# Mutating a minibinder against bacterial ribosomal RNA small subunit methyltransferase I

Target sequence: MTIPHQRGPGIMTHHMLSIVSTPIGNLGDITLRALATLKKCDAIVCEDTRVTGQLLQLLELPKKELISCHGYSNPKKVDDIIRMLTEGRHLVLVSDAGTPGISDPGYALVSRARCGRIPIEVIPGPAAFLAALSASGLPVNRFVYLGFLPLKKGRQTLLKSLKEEERTIVFYESVHRIEKTLRELAEALQDQPDRPVVIARELTKMHEEIVTTTVAGLPAIAQSIVKKGEFAVIIGAQ

Starting binder sequence: PKILKEERFPDGTVIRTFATRADLEERLQMHLRLALMEDPNVALDVDQTRDADGNHVLTVSPDLRFIRAARAN

The predicted pose of the binder on its target:
């Protein structure tokens, strides 16, 4: 007899891409959680293996397999990394957030991991939504930050105006309102069914969940989403 | 975080230049957190670019369209 939860938890724990953002040239800002993740992972994906190897030594971390991923036109490398993840490896992506957008190998890897439904863990920086943007696989150099949406006055007018916004849009939402908000977004953006949407729940907590979908998929997500914790919602650029 | 240059404009736009992405992100987080505490319905345009010297430039501006939308009936 095969029961999903007997296989799921162990496999999902080891089938993981952990994203650790580091400052350029300064790993002294690495959190204790980031250090623990680096210690336990199977391998680290990075742009320059010599630089990363030296930084691991400076941080007194164990030697790790280092995987160079810095070719702008090397999708085969990303395929190999995705294969390692699907075969059960826990990989860490150490990304220099100053690396330019579309050709950034971290972006390509994160986007492919999403498409392959590989669990993604984001080791948080100081702003929870910045972590969600990093994990989204969406271009993140420019965005509109809306904080929380209005509760009543102005809410419908703001929702209607979202369809005219071409930039990435980021806002927070509460557990009590997330289902209603996702359904309202589906209606307000119905003419843009393929527009990407990323929903991050329980950012920086044990049960963090990141859902990648589109506007067309929002009604199903609204019905199934676990109503627990706090949410960040990202509407992709068009 | 070390700010190399800061310009403030009458429309509320603030442009800050940093040597590293980490300093930019720390300042961005601080700016957005303070703005959210002041107004939970804040609307800001955030743009992250590079200047000619390769420094990181953070531009944060009030987004008047969404501010007006949030206040409309």
């Amino acid at each position: 007899m095969t029961i999903p939860h007997q296989r799921g938890p162990g496999i999902m724990t080891h089938h993981m891409l952990s994203i650790v953002s580091t400052p350029i040239g300064n790993l002294g800002d690495i959190t204790l959680r980031a250090l623990a993740t680096l210690k336990k992972c199977d391998a680290i994906v990075c742009e320059d293996t010599r630089v990363t190897g030296q930084l691991l030594q400076l941080l007194e971390l164990p030697k790790k397999e280092l995987i160079s991923c810095h070719g702008y036109s090397n999708p085969k490398k990303v395929d190999d990394i995705i294969r390692m993840l699907t075969e059960g490896r826990h990989l860490v992506l150490v990304s220099d957030a100053g690396t330019p957008g579309i050709s950034d190998p971290g972006y390509a890897l994160v986007s492919r991991a999403r498409c392959g439904r590989i669990p993604i863990e984001v080791i948080p920086g100081p702003a929870a939504f910045l972590a969600a943007l990093s994990a989204s696989g969406l271009p993140v150099n420019r965005f509109v930050y809306l904080g929380f949406l209005p509760l009543k006055k102005g809410r419908q007018t703001l929702l209607k105006s979202l369809k005219e916004e071409e930039r990435t849009i980021v806002f927070y939402e509460s557990v009590h309102r997330i289902e209603k908000t996702l359904r309202e977004l589906a209606e307000a953006l119905q003419d843009q069914p393929d527009r990407p949407v990323v929903i991050a729940r329980e950012l920086t907590k044990m049960h963090e969940e990141i859902v990648t979908t589109t506007v067309a998929g929002l009604p199903a997500i609204a019905q199934s989403i676990v109503k627990k914790g706090e949410f960040a919602v990202i509407i992709g650029a068009q | 975080p070390k700010i190399l240059k800061e310009e403030r404009f009458p429309d509320g736009t603030v442009i800050r230049t940093f040597a590293t992405r980490a300093d930019l992100e720390e300042r961005l987080q601080m700016h957005l957190r303070l703005a959210l505490m002041e107004d939970p319905n804040v609307a800001l345009d955030v743009d992250q670019t590079r200047d000619a010297d390769g420094n990181h430039v953070l531009t944060v501006s009030p987004d008047l369209r969404f501010i007006r939308a949030a206040r409309a009936n």

Nothing here was measured; every structure and outcome is a computed prediction.

## 1. L28→Q + L44→I

L28→Q + L44→I gave a large predicted loss against the starting design, which remained the parent. Binder L28, in helix 1, had rested against target F143, while L44, in strand 3, paired its backbone with target Y145. The variant could not be placed reliably, so either the polar glutamine or the differently branched isoleucine could be responsible.

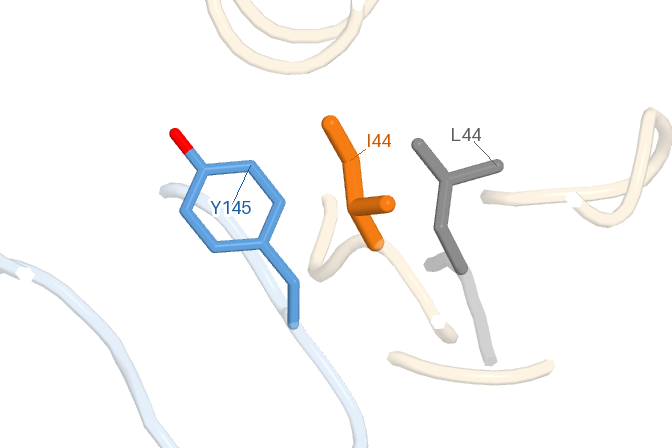
L44→I on the parent's pose beside target Y145, with the old side chain gray, the new one orange and the target blue. In every panel, a dashed line is a polar contact in that particular model; some don't hold up in repeat predictions, and the text doesn't count them.

## 2. A22→L + F66→Y

With A22→L + F66→Y, predicted affinity rose sharply, and this variant became the parent. Binder position 22, in helix 1, had no lasting target contact before or after. In helix 2, tyrosine kept phenylalanine's packing against target V144, L146, L158, L162 and E165, lost that against S161, and added a hydrogen bond to E165. Binder Q29, E38 and D63 also gained contacts. Tyrosine plausibly suits a hydrophobic patch with a polar rim, but neither mutation was tested alone.

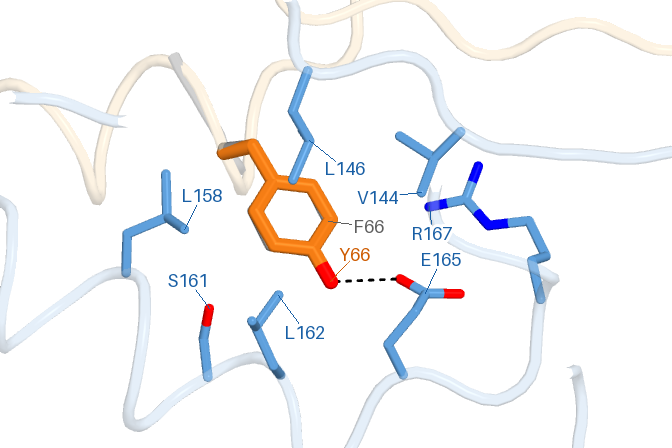
F66→Y in the new pose, among target V144, L146, L158, L162 and E165.

## 3. A43→L + Y66→R

A43→L + Y66→R was predicted to diminish binding greatly and was dropped. Binder loop residue A43 had only grazed target Y145 and L146, whereas Y66 had covered the hydrophobic patch. No dependable complex emerged, but arginine's charge may suit that patch poorly, or leucine may crowd the loop.

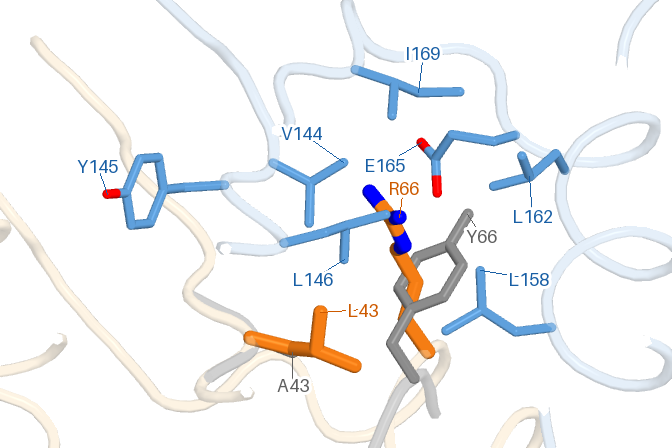
A43→L + Y66→R on the parent's pose, near target Y145, L146, L158 and E165.

## 4. M30→D + M37→L

M30→D + M37→L left predicted affinity about level, so the parent stayed. In binder helix 1, M30 had touched target V122 and P124, and M37 had touched target I19, G106 and V110. Neither replacement held a steady contact, and binder Q29 lost its hydrogen bond to target G125. The methionines' packing apparently contributed little overall.

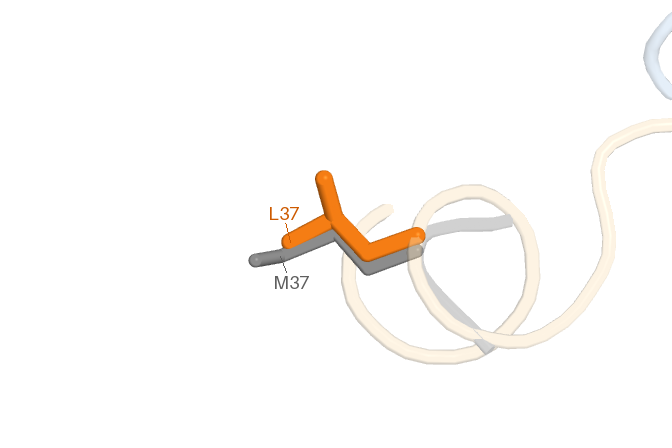
M37→L in the new pose, with no target residue near enough to draw.

## 5. M30→E + Q48→M

M30→E + Q48→M brought a predicted gain and was carried forward. Binder E30 still touched target V122, though no longer P124. In strand 3, M48 kept the backbone pairing with target N141 and traded a hydrogen bond to target V140 for packing against F143. Binder L28 shifted from target F143 to L130, and binder R21 gained a hydrogen bond to target N141. Methionine against an aromatic ring could explain the gain, although E30 may share the credit.

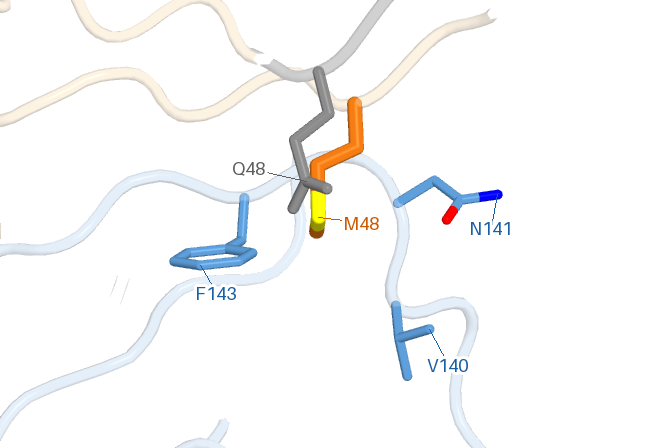
Q48→M beside target V140, N141 and F143.

## 6. E30→D + R65→L

Predicted affinity fell steeply with E30→D + R65→L, and the parent was retained. The shorter D30 scarcely reached target V122, and leucine in helix 2 removed the salt bridge from binder R65 to target E165. Binder R21, L28 and Q29 lost contacts too. Since D30 was tolerated in variant 4, losing R65 seems the likelier cause.

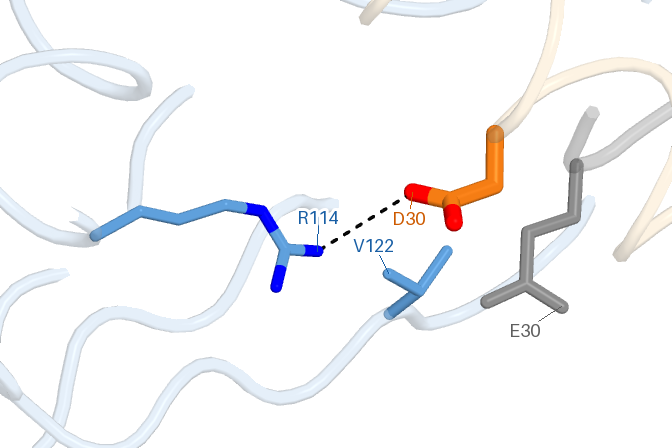
E30→D near target R114 and V122.

## 7. E38→L + L44→K

E38→L + L44→K produced a large predicted loss and was set aside. Binder E38, in helix 1, had formed a salt bridge with target R114, and L44 had lain against target Y145. The variant's placement was uncertain; removing a charge pair and putting a charge into a packed site are both plausible penalties.

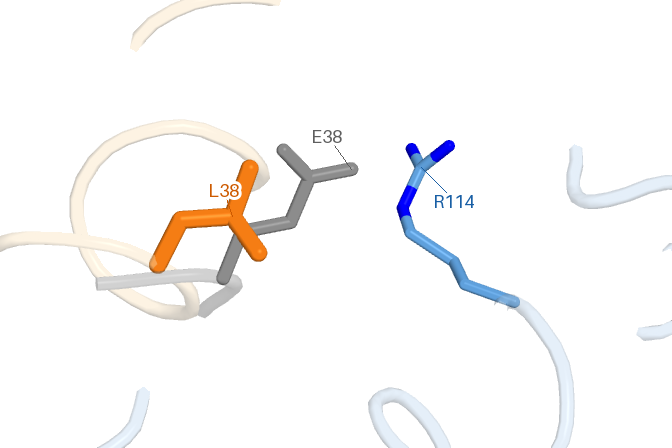
E38→L on the parent's pose, beside target R114.

## 8. Q29→A + Y66→L

Predicted binding was essentially unchanged by Q29→A + Y66→L, and the parent stood. In helix 1, A29 kept contact with target A127 but not L130. Binder L66 packed against only target V144 and L158, without the hydrogen bond to E165. Unless alanine compensated, neither that bond nor an aromatic ring appears essential at position 66.

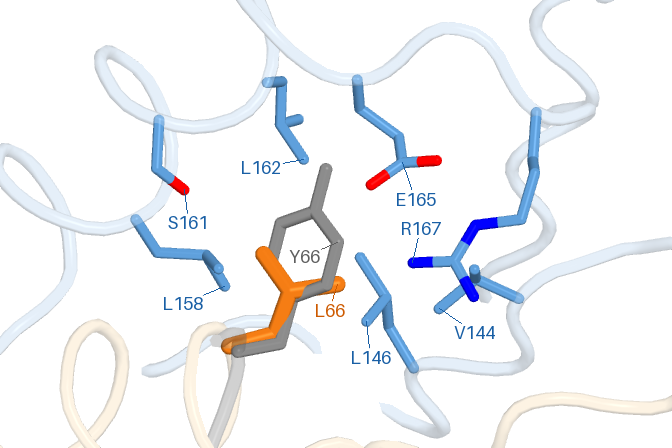
Y66→L with target V144, L146, L158, L162 and E165.

## 9. L28→E + A43→G

L28→E + A43→G was predicted to diminish binding severely and was discarded. Binder L28 had packed against target L130, while A43 made only glancing contact. With no trustworthy model of the complex, the cause remained open: glutamate may be costly to bury, and glycine may loosen the loop before strand 3.

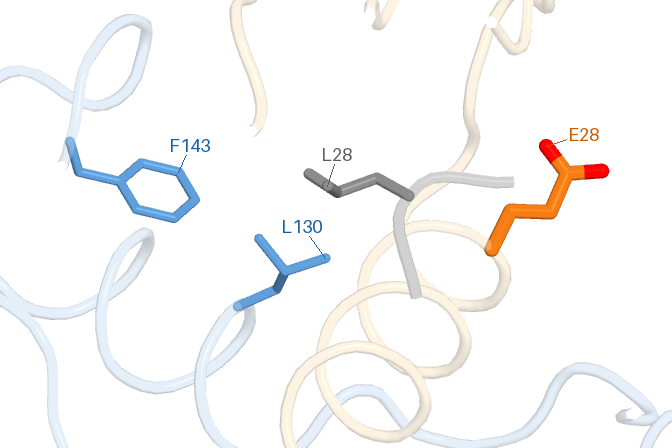
L28→E on the parent's pose, near target L130 and F143.

## 10. Q29→K + A72→E

For Q29→K + A72→E, predicted affinity fell, leaving the parent in place. Binder K29 kept the packing against target A127 and L130 and added a hydrogen bond to the G125 backbone, but binder L28 lost its contact with target L130. Near the binder's C-terminus, E72 still touched target T157 but lost the backbone hydrogen bond to G154. These losses may have outweighed the new bond.

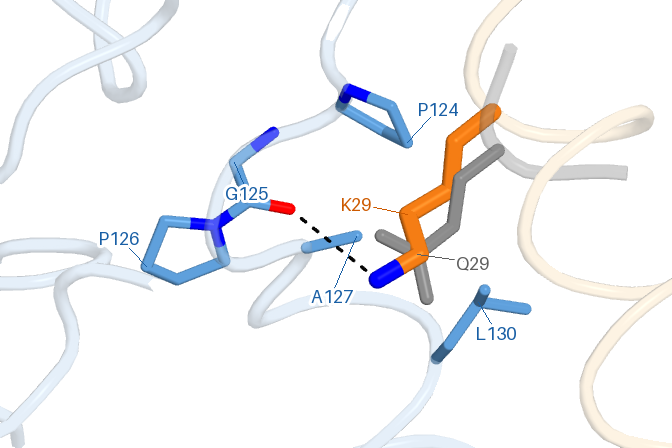
Q29→K beside target G125, A127 and L130.

## 11. R65→L + Y66→R

A large predicted loss followed R65→L + Y66→R, and neither mutation was kept. Binder L65 again gave up the salt bridge to target E165. Binder R66 formed its own, and hydrogen-bonded to target S161, but lost packing against V144 and L162 and sat near the target's positively charged R167. The new polar contacts seemingly could not offset these costs.

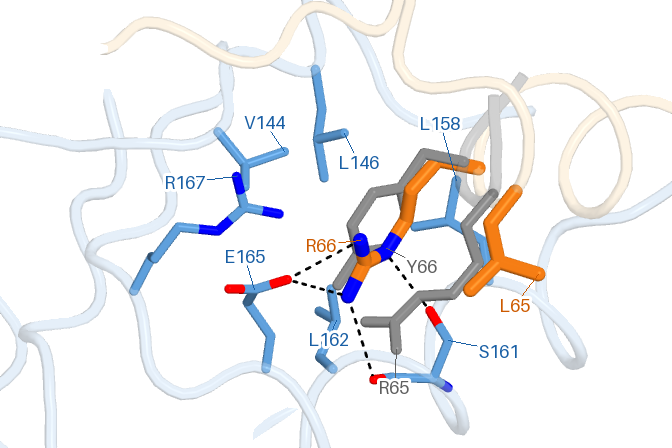
R65→L + Y66→R among target V144, S161, L162, E165 and R167.

## 12. V42→I + D47→L

V42→I + D47→L made little predicted difference and was not adopted. In the binder loop, I42 still packed against target Y145 but lost a backbone hydrogen bond to G147. In strand 3, L47 leaned on target R142 as aspartate had, suggesting that position 47 does not need a negative charge.

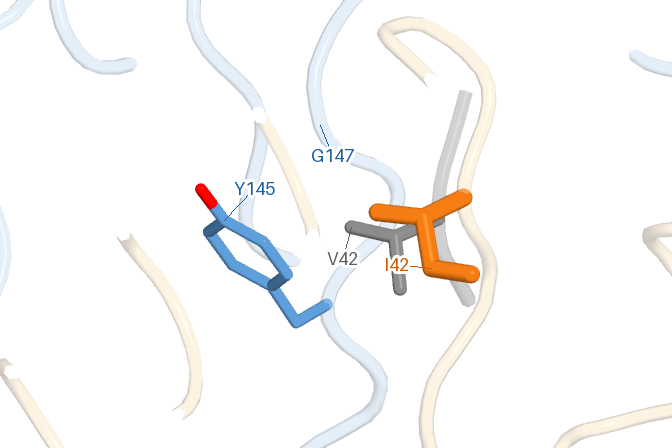
V42→I beside target Y145 and G147.

## 13. E25→T + R65→F

With E25→T + R65→F, predicted affinity fell far below that of the parent, which was kept. Binder E25, in helix 1, had merely brushed target L130, whereas R65 had paired with target E165. No reliable arrangement was found, but phenylalanine cannot form that salt bridge, and the result matched both R65→L variants.

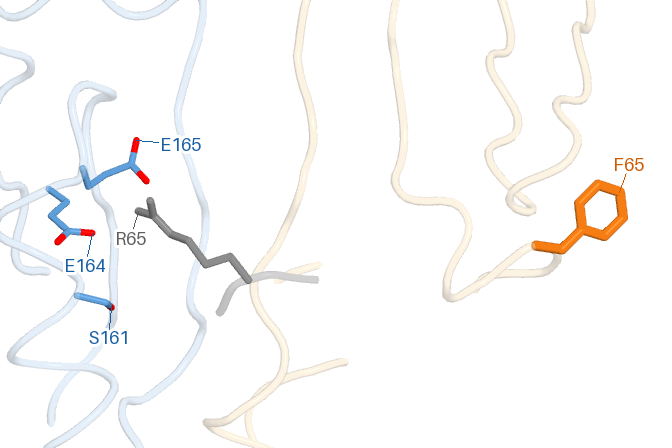
R65→F on the parent's pose, near target S161, E164 and E165.

## 14. L36→E + D63→R

L36→E + D63→R led to a heavy predicted loss and was rejected. Binder L36, in helix 1, had nestled among target P100, G147, F148 and Y172, and binder loop residue D63 had formed a salt bridge with target R167. The variant's contacts could not be assigned, but a buried glutamate or repulsion between arginines could each explain the loss.

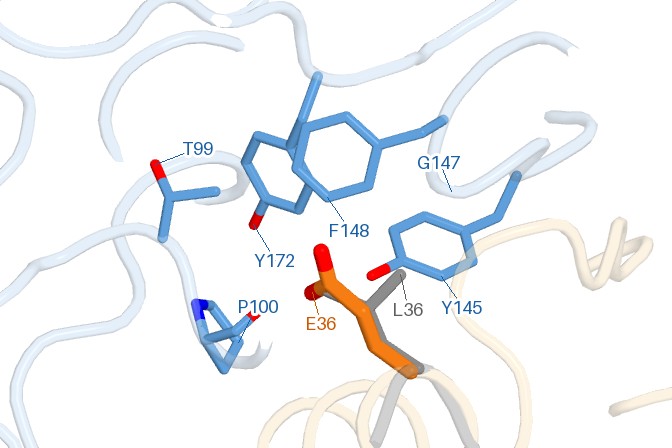
L36→E on the parent's pose, among target P100, G147, F148 and Y172.

## 15. L32→F + A72→S

L32→F + A72→S was predicted to diminish binding and did not replace the parent. In helix 1, F32 kept contact with target F129 and Y145 and also reached F143. Binder S72 retained the backbone bond to target G154 and hydrogen-bonded to T157. These local contacts do not explain the loss, but binder R21, L28 and E38 all lost contacts, perhaps because the larger ring displaced their helix.

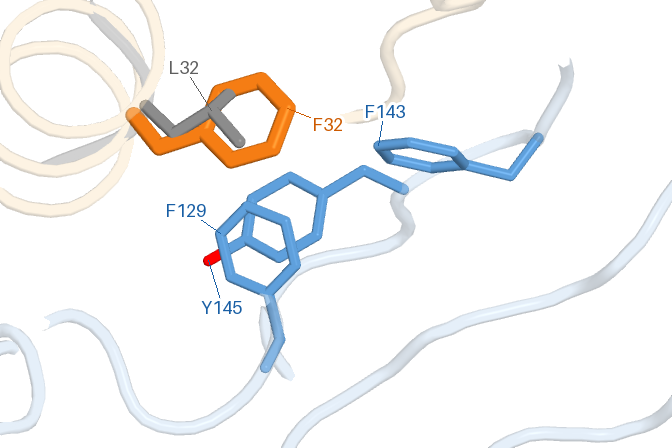
L32→F beside target F129, F143 and Y145.

## What this target wants from a binder

The best design was variant 5, carrying A22→L + M30→E + Q48→M + F66→Y, with a confidently modelled interface and a large predicted gain over the start.

Final binder sequence: PKILKEERFPDGTVIRTFATRLDLEERLQEHLRLALMEDPNVALDVDMTRDADGNHVLTVSPDLRYIRAARAN

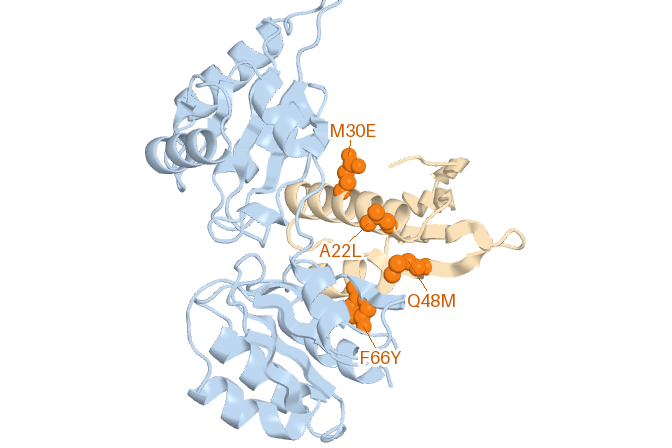
The final complex, with the target pale blue, the binder pale orange and side chains that differ from the start as orange spheres.

The predictions favor a binder whose backbone at L44, V46 and M48 pairs with target Y145, F143 and N141, flanked by hydrophobic packing. On one side, they favor leucines at binder positions 28, 32 and 36, with methionine at 48. On the other, they favor an uncharged side chain at 66, tyrosine or possibly leucine, against target V144 and L158. Around this core they favor complementary charges: binder R65 with target E165 most clearly, then binder D45 and D63 with target R167, and binder E38 with target R114.

Binder positions 30, 37, 42 and 47 appeared more tolerant. Because mutations came in pairs, individual blame is inferred, but the predictions argue against charges at 28, 36, 44 or 66, replacing R65, reversing the charge at 63 and, more tentatively, adding bulk at 32.